The target is a bacterial 3'-5' exonuclease, or possibly one domain of it: MFIFFDTETNGLPYNFNAPITEVDNWPRMIQLAWIQADAQQNEISRGNYLIFPENFYIYESVHGITNDKAVKEGHDLLEVLKIFAEVVKGSTVLVAHNISFDDKILGAEFIRKGLPNPMKELNRLCTMETTVDYVAIKSGNRNKFPKLEELHTKIFGQGFEGAHDAMNDVAALARCFWELKKNNIVSLY

The starting binder is a nanobody: QVQLQESGGGLVQAGDSLRLSCAASGRTFGSYAIGWFRQAPGKEREFVAGISVSGGYTHYADFVKGRFTISRDNVKNTVYLQMNSLKPEDTAVYYCAAYNYPDWDEDESEADYWGQGTQVTVSS

Co-folded model of the target and the binder:
Amino acid sequence: MFIFFDTETNGLPYNFNAPITEVDNWPRMIQLAWIQADAQQNEISRGNYLIFPENFYIYESVHGITNDKAVKEGHDLLEVLKIFAEVVKGSTVLVAHNISFDDKILGAEFIRKGLPNPMKELNRLCTMETTVDYVAIKSGNRNKFPKLEELHTKIFGQGFEGAHDAMNDVAALARCFWELKKNNIVSLY
Amino acid sequence: QVQLQESGGGLVQAGDSLRLSCAASGRTFGSYAIGWFRQAPGKEREFVAGISVSGGYTHYADFVKGRFTISRDNVKNTVYLQMNSLKPEDTAVYYCAAYNYPDWDEDESEADYWGQGTQVTVSS
């Protein structure tokens, strides 16, 4: 069972290498999206939750989420975390593009709410780090980390609609992962 | 807004070592990939070394490989360039650049922020 996920946040951490227990280091999650699927690519569940901003204001809008939208349409964080925790119970692998970022963002939110981190023992696959040489975006004489759009273009010959929306990104991520697995570009063991 | 500040430059003799430091006035420095560049008088700015946000991936231009080491101190939120076995041709202004991405790029146009530079002069 696989979980493909993406988060949107109100900023960057102060120190990317800090532990998630230093919750004040980590930005707040403002959107969580996921797709859960089995090994035969059958979708088991999905979620797309805008998060009500608890005692903070959203200034950044790269992702198109304004403070007004998050206040008006956002879901309670604790409820969303409990839903996601139930989804994770049936899964063995987390997949994201640059997973070390989204994993820490989400993990810090569980800690803020005093919940056990349901992802702690799962296997992880980063589609960014595992596809460096496959996508081969050049920086001098080396390959650099590809963006999700670059990975998608490498596999399918084109981009995807609605890039930088968490749900659209998760859907594109899942499509990329299945092709990468089919072509033995990535290995889960 | 992030302002980067390099330090540690100076005048040294060929064969000497220097350590450059890059830090930022902003609180989010620890979330940037960092590249070091240099520019000699009358030449284009050129890539020297890069380090990922995590610190787990580093890369060096061929002309400094084996002599320079880039590293990252998670406690001090500082990136270092240790320069050993300096040569007169290493004389340049050294700049740090920061990226709003887990990785750097050797194309200077991809950097999001730049420092003011620190002068390194290596006499023969």
């Amino acid at each position: 069972m696989f979980i493909f996920f993406d988060t949107e946040t109100n900023g960057l951490p102060y120190n990317f290498n800090a532990p998630i227990t230093e919750v004040d280091n980590w930005p707040r999650m403002i959107q969580l999206a996921w797709i859960q699927a089995d090994a035969q690519q059958n979708e088991i569940s999905r979620g797309n939750y805008l998060i009500f901003p608890e005692n903070f204001y959203i200034y950044e809008s790269v992702h198109g989420i304004t403070n007004d939208k998050a206040v008006k349409e956002g879901h309670d964080l604790l409820e969303v975390l409990k839903i996601f925790a139930e989804v994770v119970k049936g899964s063995t692998v987390l997949v994201a593009h640059n997973i070390s970022f989204d994993d820490k963002i989400l993990g810090a939110e569980f800690i803020r709410k005093g919940l056990p981190n349901p992802m702690k023992e799962l296997n992880r696959l980063c589609t960014m780090e595992t596809t460096v040489d496959y996508v081969a975006i050049k920086s001098g004489n080396r390959n650099k980390f590809p963006k999700l759009e670059e990975l998608h273009t490498k596999i399918f010959g084109q981009g995807f609609e609605g890039a930088h929306d968490a749900m659209n990104d998760v859907a594109a991520l899942a499509r990329c992962f299945w092709e990468l697995k089919k072509n033995n570009i990535v290995s889960l063991y | 807004q992030v302002q980067l500040q390099e330090s540690g430059g100076g005048l040294v003799q060929a064969g000497d070592s220097l350590r450059l430091s890059c830090a930022a006035s902003g609180r989010t420095f620890g979330s940037y990939a960092i590249g070091w560049f240099r520019q000699a008088p009358g030449k284009e700015r050129e890539f020297v070394a890069g380090i990922s946000v995590s610190g787990g991936y580093t890369h060096y231009a061929d002309f400094v490989k084996g002599r320079f080491t880039i590293s990252r101190d998670n406690v001090k939120n500082t990136v270092y360039l240790q320069m050993n076995s300096l040569k007169p041709e290493d004389t340049a202004v050294y700049y740090c650049a920061a990226y709003n991405y887990p990785d750097w790029d050797e194309d200077e146009s991809e950097a999001d922020y730049w420092g003011q530079g620190t002068q390194v002069t290596v006499s023969s």

Residues are numbered sequentially along each chain, not by an antibody scheme. The site consists mainly of two target loops. One, from L12 to N17, offers hydrophobic side chains and exposed backbone to the binder's CDR1, with help from CDR2 and framework residue N74. The other, from S139 to K147, surrounds F145 with basic residues and meets the binder's acidic CDR3. All structures and binding changes described here come from computer prediction, not from experiment. Each mutant is built on the best design so far, called the template.

The first mutant carries H59→W in CDR2, where the histidine hydrogen-bonds to target N141 and rests against R142. Predicted affinity falls sharply, and no reliable binding pose emerges. The larger indole probably cannot reproduce the geometry of the histidine's polar contact.

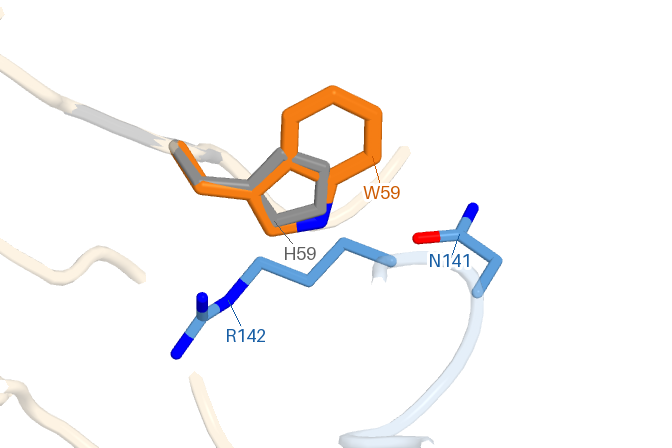
H59→W is overlaid on the template's pose near target N141 and R142, with the old side chain gray, the new one orange and target residues blue. Dashes in these pictures mark polar contacts in a single prediction; some don't hold up in repeat predictions, and the text doesn't count them.

R27→F, G30→Q, S31→G and D103→E come together. In the template, the three CDR1 residues engage the target from L12 to F16, partly through backbone hydrogen bonds, while D103 forms a salt bridge with target R142 and bonds to the backbone of F145. The mutant ranks far lower and cannot be placed with confidence. Moving a glycine may reshape CDR1, and glutamate may overreach the aspartate's partners.

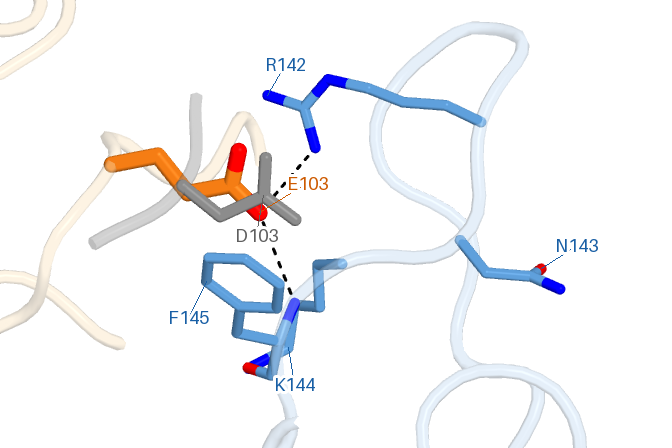
D103→E is shown with target R142, K144 and F145.

Another mutant combines T28→V, Y57→L, D103→Q and E106→R. T28 touches target L12, Y57 has no steady partner, D103 pairs with target R142, and E106 lies along target S139 and G140. The combination underperforms badly in silico, with no settled pose. Removing two acids and adding an arginine plausibly makes CDR3 a poorer match for the basic loop.

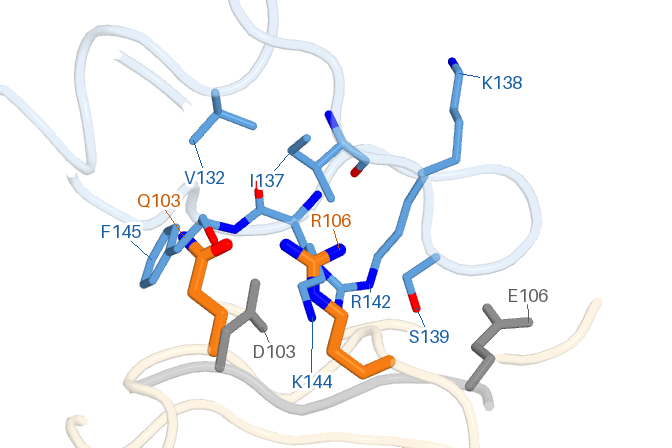
E106→R and D103→Q are overlaid near target S139, R142, K144 and F145.

S54→Y, Y57→R, Y101→W and E106→D alter CDR2 and CDR3 at once. S54 grazes target N17, Y57 is unengaged, Y101 hydrogen-bonds to the target backbone from F145 to K147, and E106 holds target S139. The modelled interaction gets much weaker. With no dependable structure, the loss cannot be assigned to any one mutation.

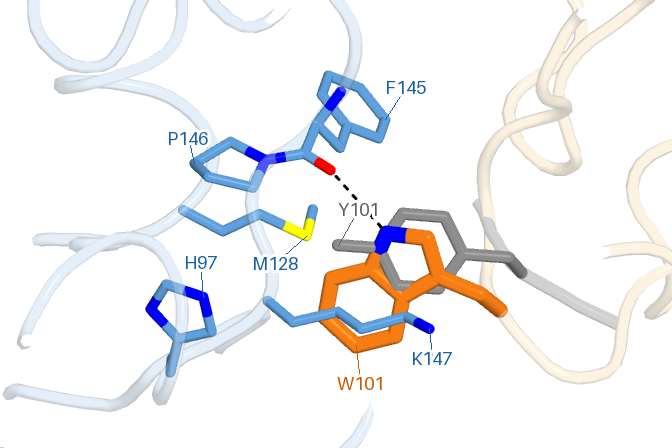
Y101→W appears among target M128, F145, P146 and K147.

Next come G30→Y, P102→R, D103→E and E106→P. G30 bonds backbone to backbone with target Y14 and F16, P102 sits against target M128 and F145, and the two acids engage target R142 and S139. Predicted affinity drops steeply, leaving the pose uncertain. Possible causes include a charge placed against a nonpolar patch and a changed CDR3 shape, since one proline is removed and another introduced.

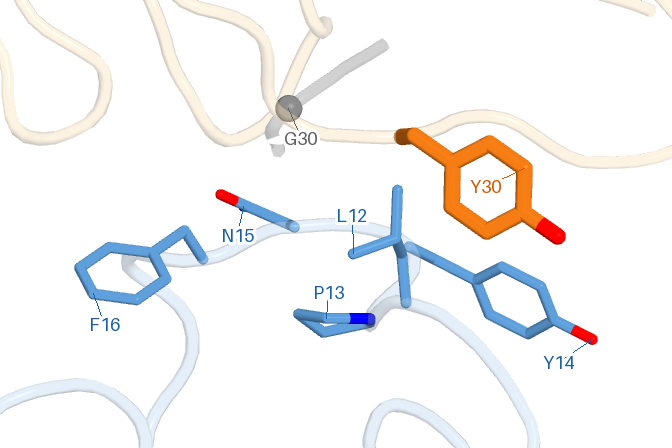
G30→Y is overlaid beside target residues L12 to F16.

S31→P, Y32→E, D105→F and E106→D involve both target loops. S31 and Y32 lean on target L12, D105 and E106 bond to target S139, and D105 also pairs with target K144. This mutant ranks far below the template and finds no convincing pose. Phenylalanine cannot keep the salt bridge, and glutamate is a poor neighbour for leucine, so either may contribute.

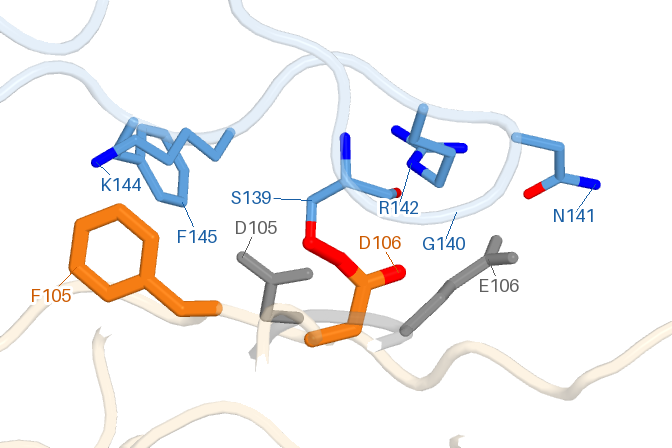
E106→D and D105→F are shown with target S139, G140, R142 and K144.

R27→P, V53→W, Y57→R and Y101→W form the next set. R27 lies against target Y14, V53 touches target F16, Y57 has no regular contact, and Y101 meets target F145 to K147. The mutant outperforms the template in silico and replaces it.

W53 now spans target L12, F16 and F101. W101 keeps a hydrogen bond to the target backbone at F145 and extends its packing to M128 and P146. R57 reaches target F145 and the backbone of N143, despite the like charge of R142 nearby. P27 has no steady partner, and CDR1 gives up some contact with target L12 and Y14 while S31 gains a backbone-to-backbone bond with target P13. Broader hydrophobic coverage may explain the gain, but no single mutation can claim it. Y57→R and Y101→W also belonged to an earlier losing set, so the accompanying mutations matter.

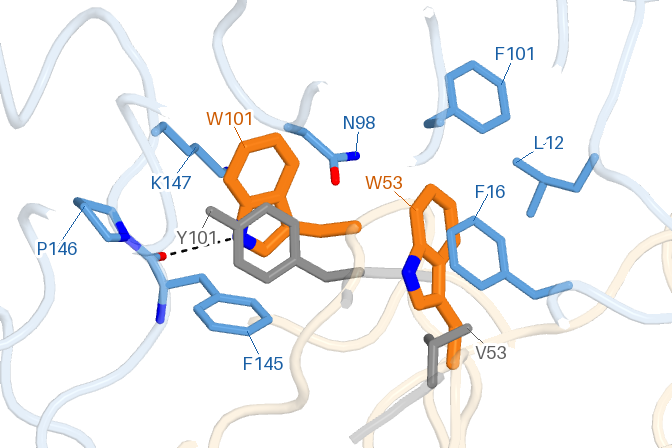
Y101→W and V53→W are shown with target L12, F16, F101 and F145 to K147.

On this template, G30→Y, S31→Y, D103→E and W104→N are tried together. G30 brushes target L12 to Y14, S31 bonds to target P13, and D103 and W104 both hold target R142. The modelled interaction weakens greatly, and no clear pose remains. Two tyrosines may crowd the close approach of CDR1, while the CDR3 mutations may loosen the hold on the arginine.

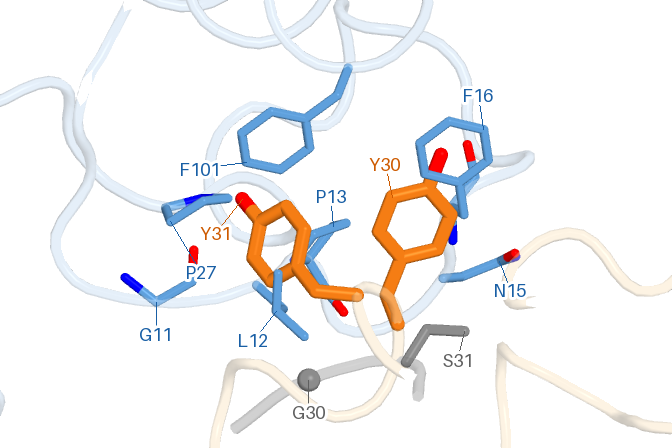
S31→Y and G30→Y are overlaid near target L12, P13, N15 and F16.

E106→G alone removes a side chain from a residue that lies against target S139 and bonds to it through the binder's backbone. Predicted affinity falls a long way, with no trustworthy pose. Glycine could in principle make the same bond, which suggests that the glutamate's packing, charge or restraint on the loop matters.

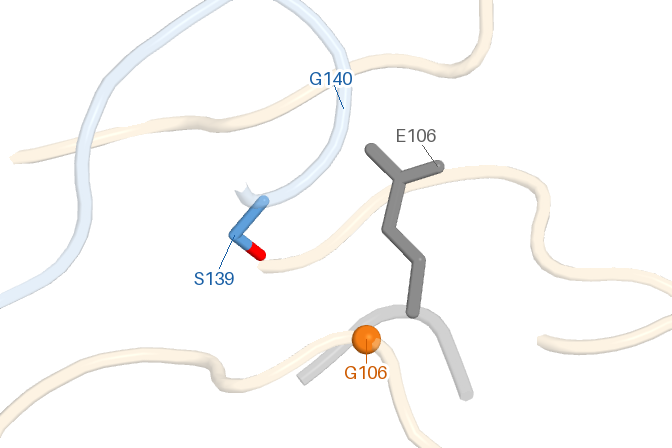
E106→G is shown beside target S139 and G140.

F29→V shrinks a CDR1 residue that rests on target Y14. Predicted affinity rises, and this mutant becomes the template. V29 only skims target L12 and Y14, while S31 gains contact with target F16. R57 loses its bond to target N143, and D103 its packing against target K144. CDR1 may settle more favorably, though the contacts offer no clear explanation.

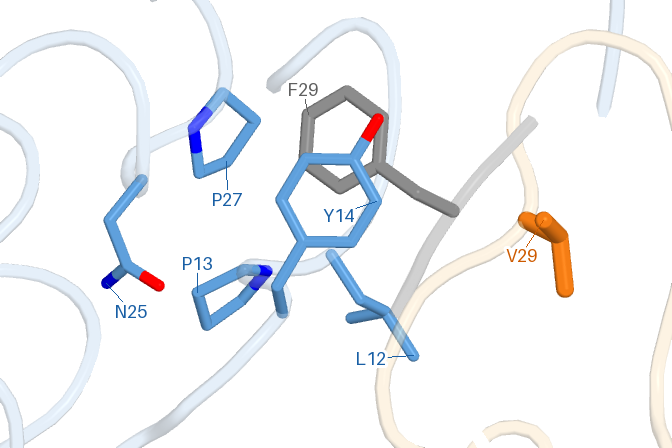
F29→V appears with target L12, P13 and Y14.

Y32→F, S54→I, D105→H and E106→N follow. Y32 touches target L12, S54 now meets target F16 and N17, and the two acids bond to target S139, with D105 also pairing with target K144. The mutant underperforms by a wide margin in silico and has no reliable pose. Loss of negative charge opposite the basic loop is again a plausible cause, though it is not isolated.

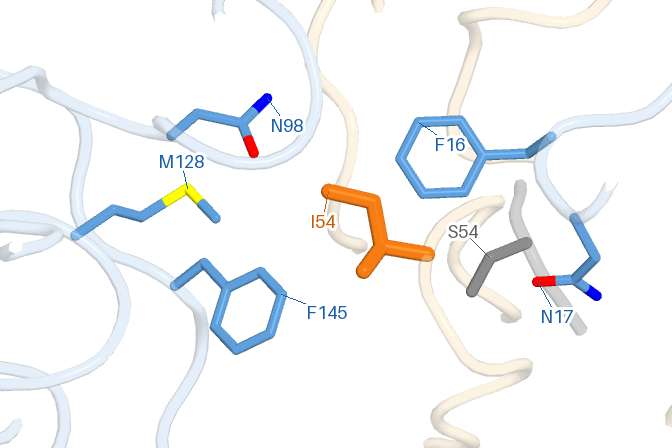
S54→I is shown with target F16, N17, M128 and F145.

W53→V restores the original residue where tryptophan covers target L12, F16 and F101. The mutant ranks about level with the template, which keeps W53. Valine reaches only target F16. CDR1 also shifts: P27 and T28 leave target Y59, which they touch in the template, while T28 and G30 gain bonds to the target backbone. Either these bonds compensate or the tryptophan's extra reach adds little.

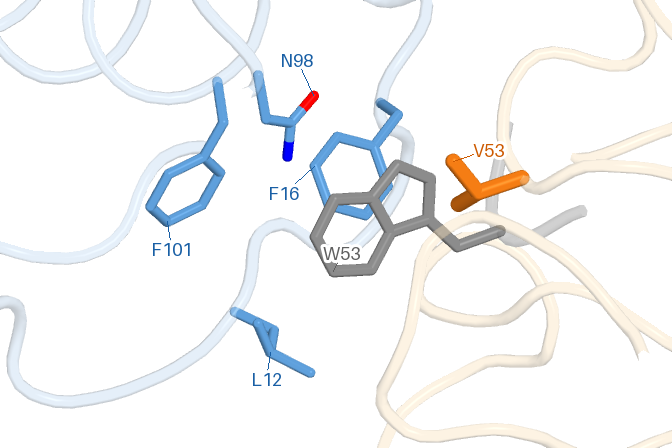
W53→V is shown among target L12, F16 and F101.

V29→P, W101→R, P102→F and D103→T change one lightly engaged CDR1 residue and three consecutive CDR3 residues. W101 and P102 cover target M128 and F145, and D103 pairs with target R142. The modelled interaction becomes far weaker, and the binder's placement is unresolved. Arginine would bring positive charge near target K147 just as threonine removes a salt bridge, probably a poor combination here.

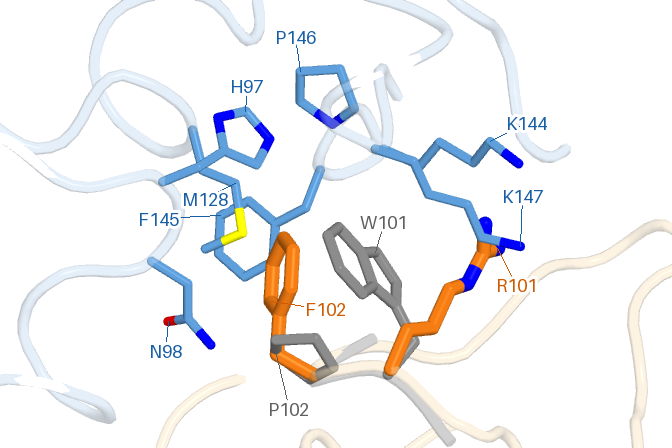
P102→F and W101→R are overlaid near target M128, F145, P146 and K147.

P27→Q, T28→L, Y32→I and R57→H are confined to CDR1 and CDR2. P27 and T28 rest on target Y59, Y32 on target L12, and R57 on target F145. The mutant ranks much lower, without a well-defined pose. The cause is unclear, but an unchanged CDR3 sequence is evidently not enough to sustain the prediction.

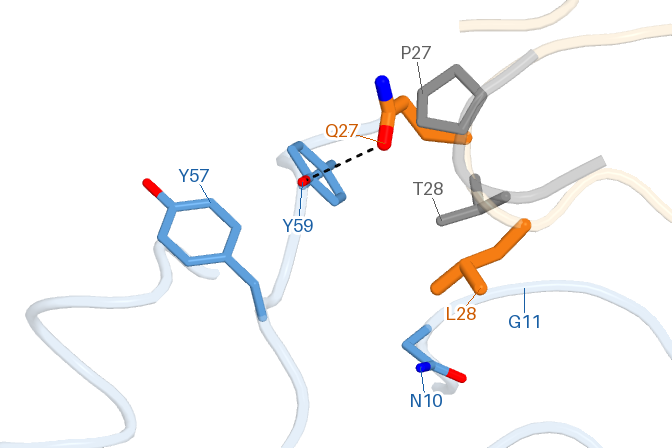
T28→L and P27→Q appear beside target N10, G11, Y57 and Y59.

V29→I adds one carbon to a residue in only glancing contact with target L12 and Y14. Predicted affinity falls sharply. I29 has no steady partner, P27 and T28 leave target Y59, and T28 and S31 pick up target Y14 and L12, respectively. A similar shift accompanies W53→V at no cost, so these contacts do not explain the loss. Nor does size alone, since the larger phenylalanine served in earlier templates.

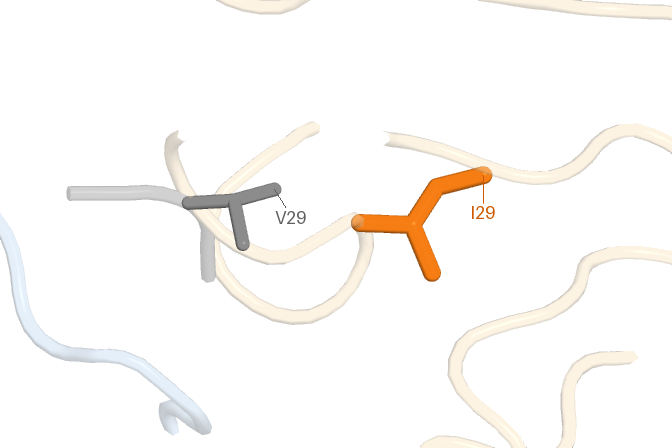
V29→I is shown with the template overlaid on the mutant's pose and no target residue near enough to draw.

P102→D replaces the proline lying against target M128 and F145. The mutant underperforms heavily in silico and yields no credible pose. Although the target loop is basic, this spot is nonpolar. A carboxylate would probably shed water there without finding a partner, and CDR3 would lose the proline's rigidity.

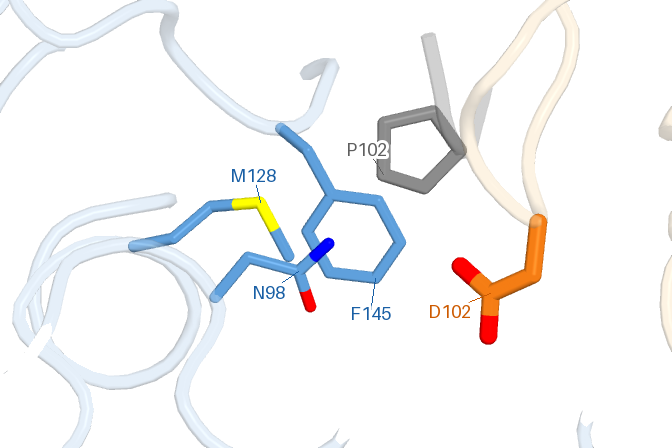
P102→D is shown with target N98, M128 and F145.

S54→R lengthens a CDR2 residue that touches target F16 and bonds through its backbone to target N17. The mutant ranks lower. R54 keeps the contact with target F16 but loses the bond and approaches target K104, while R57 regains its bond to target N143. Repulsion from the lysine and the missing hydrogen bond are likely reasons.

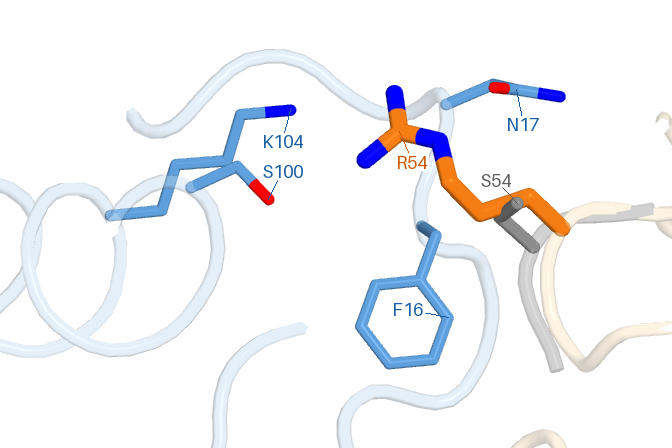
S54→R appears with target F16, N17, S100 and K104.

S31→Y puts a ring where serine sits against target F16 and bonds backbone to backbone with target P13. The modelled interaction gets much weaker. Y31 rests on target Y14 and makes neither original contact, although R57 and D103 recover contacts with target N143 and K144. The ring seems too bulky to let CDR1 lie close to the target backbone.

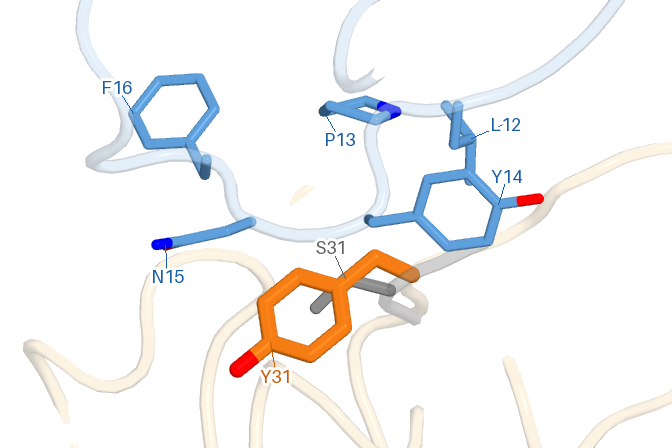
S31→Y is shown beside target residues L12 to F16.

The best design is therefore the template carrying R27→P, F29→V, V53→W, Y57→R and Y101→W. It ranks far higher than the starting nanobody, and its interface is predicted with moderate confidence.

Its sequence is: QVQLQESGGGLVQAGDSLRLSCAASGPTVGSYAIGWFRQAPGKEREFVAGISWSGGRTHYADFVKGRFTISRDNVKNTVYLQMNSLKPEDTAVYYCAAYNWPDWDEDESEADYWGQGTQVTVSS

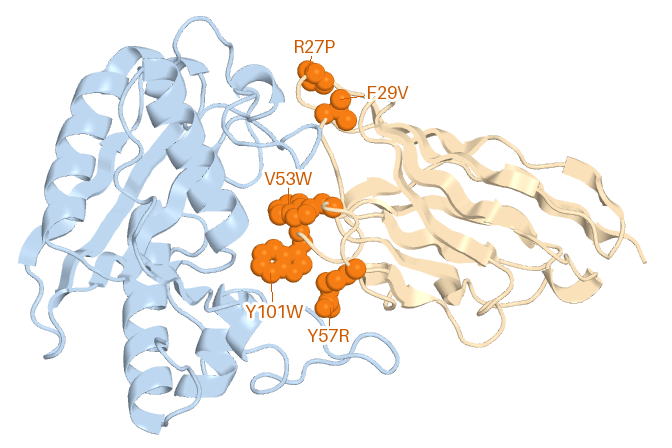
The whole final complex has the target in pale blue and the binder in pale orange, with side chains that differ from the start as orange spheres.

The predictions favor a binder that engages both target loops. In CDR3, they favor an aromatic residue at 101 and proline at 102 against target M128 and F145, followed by D103, W104, D105 and E106 along target S139, R142 and K144. Single mutations support keeping P102 and E106, whereas the case for the others rests on contacts and combined mutations. Negative charge appears useful along the polar and basic stretch, but not on the nonpolar patch beside it.

In CDR1, the predictions favor a small residue at 31 that can approach the backbone of target P13, and valine over phenylalanine or isoleucine at 29. In CDR2, they accept either valine or tryptophan at 53 against target F16, and prefer the existing serine at 54 and histidine at 59. They argue against large rings at binder positions 31 and 59, positive charge at 54, and stripping the acids from CDR3.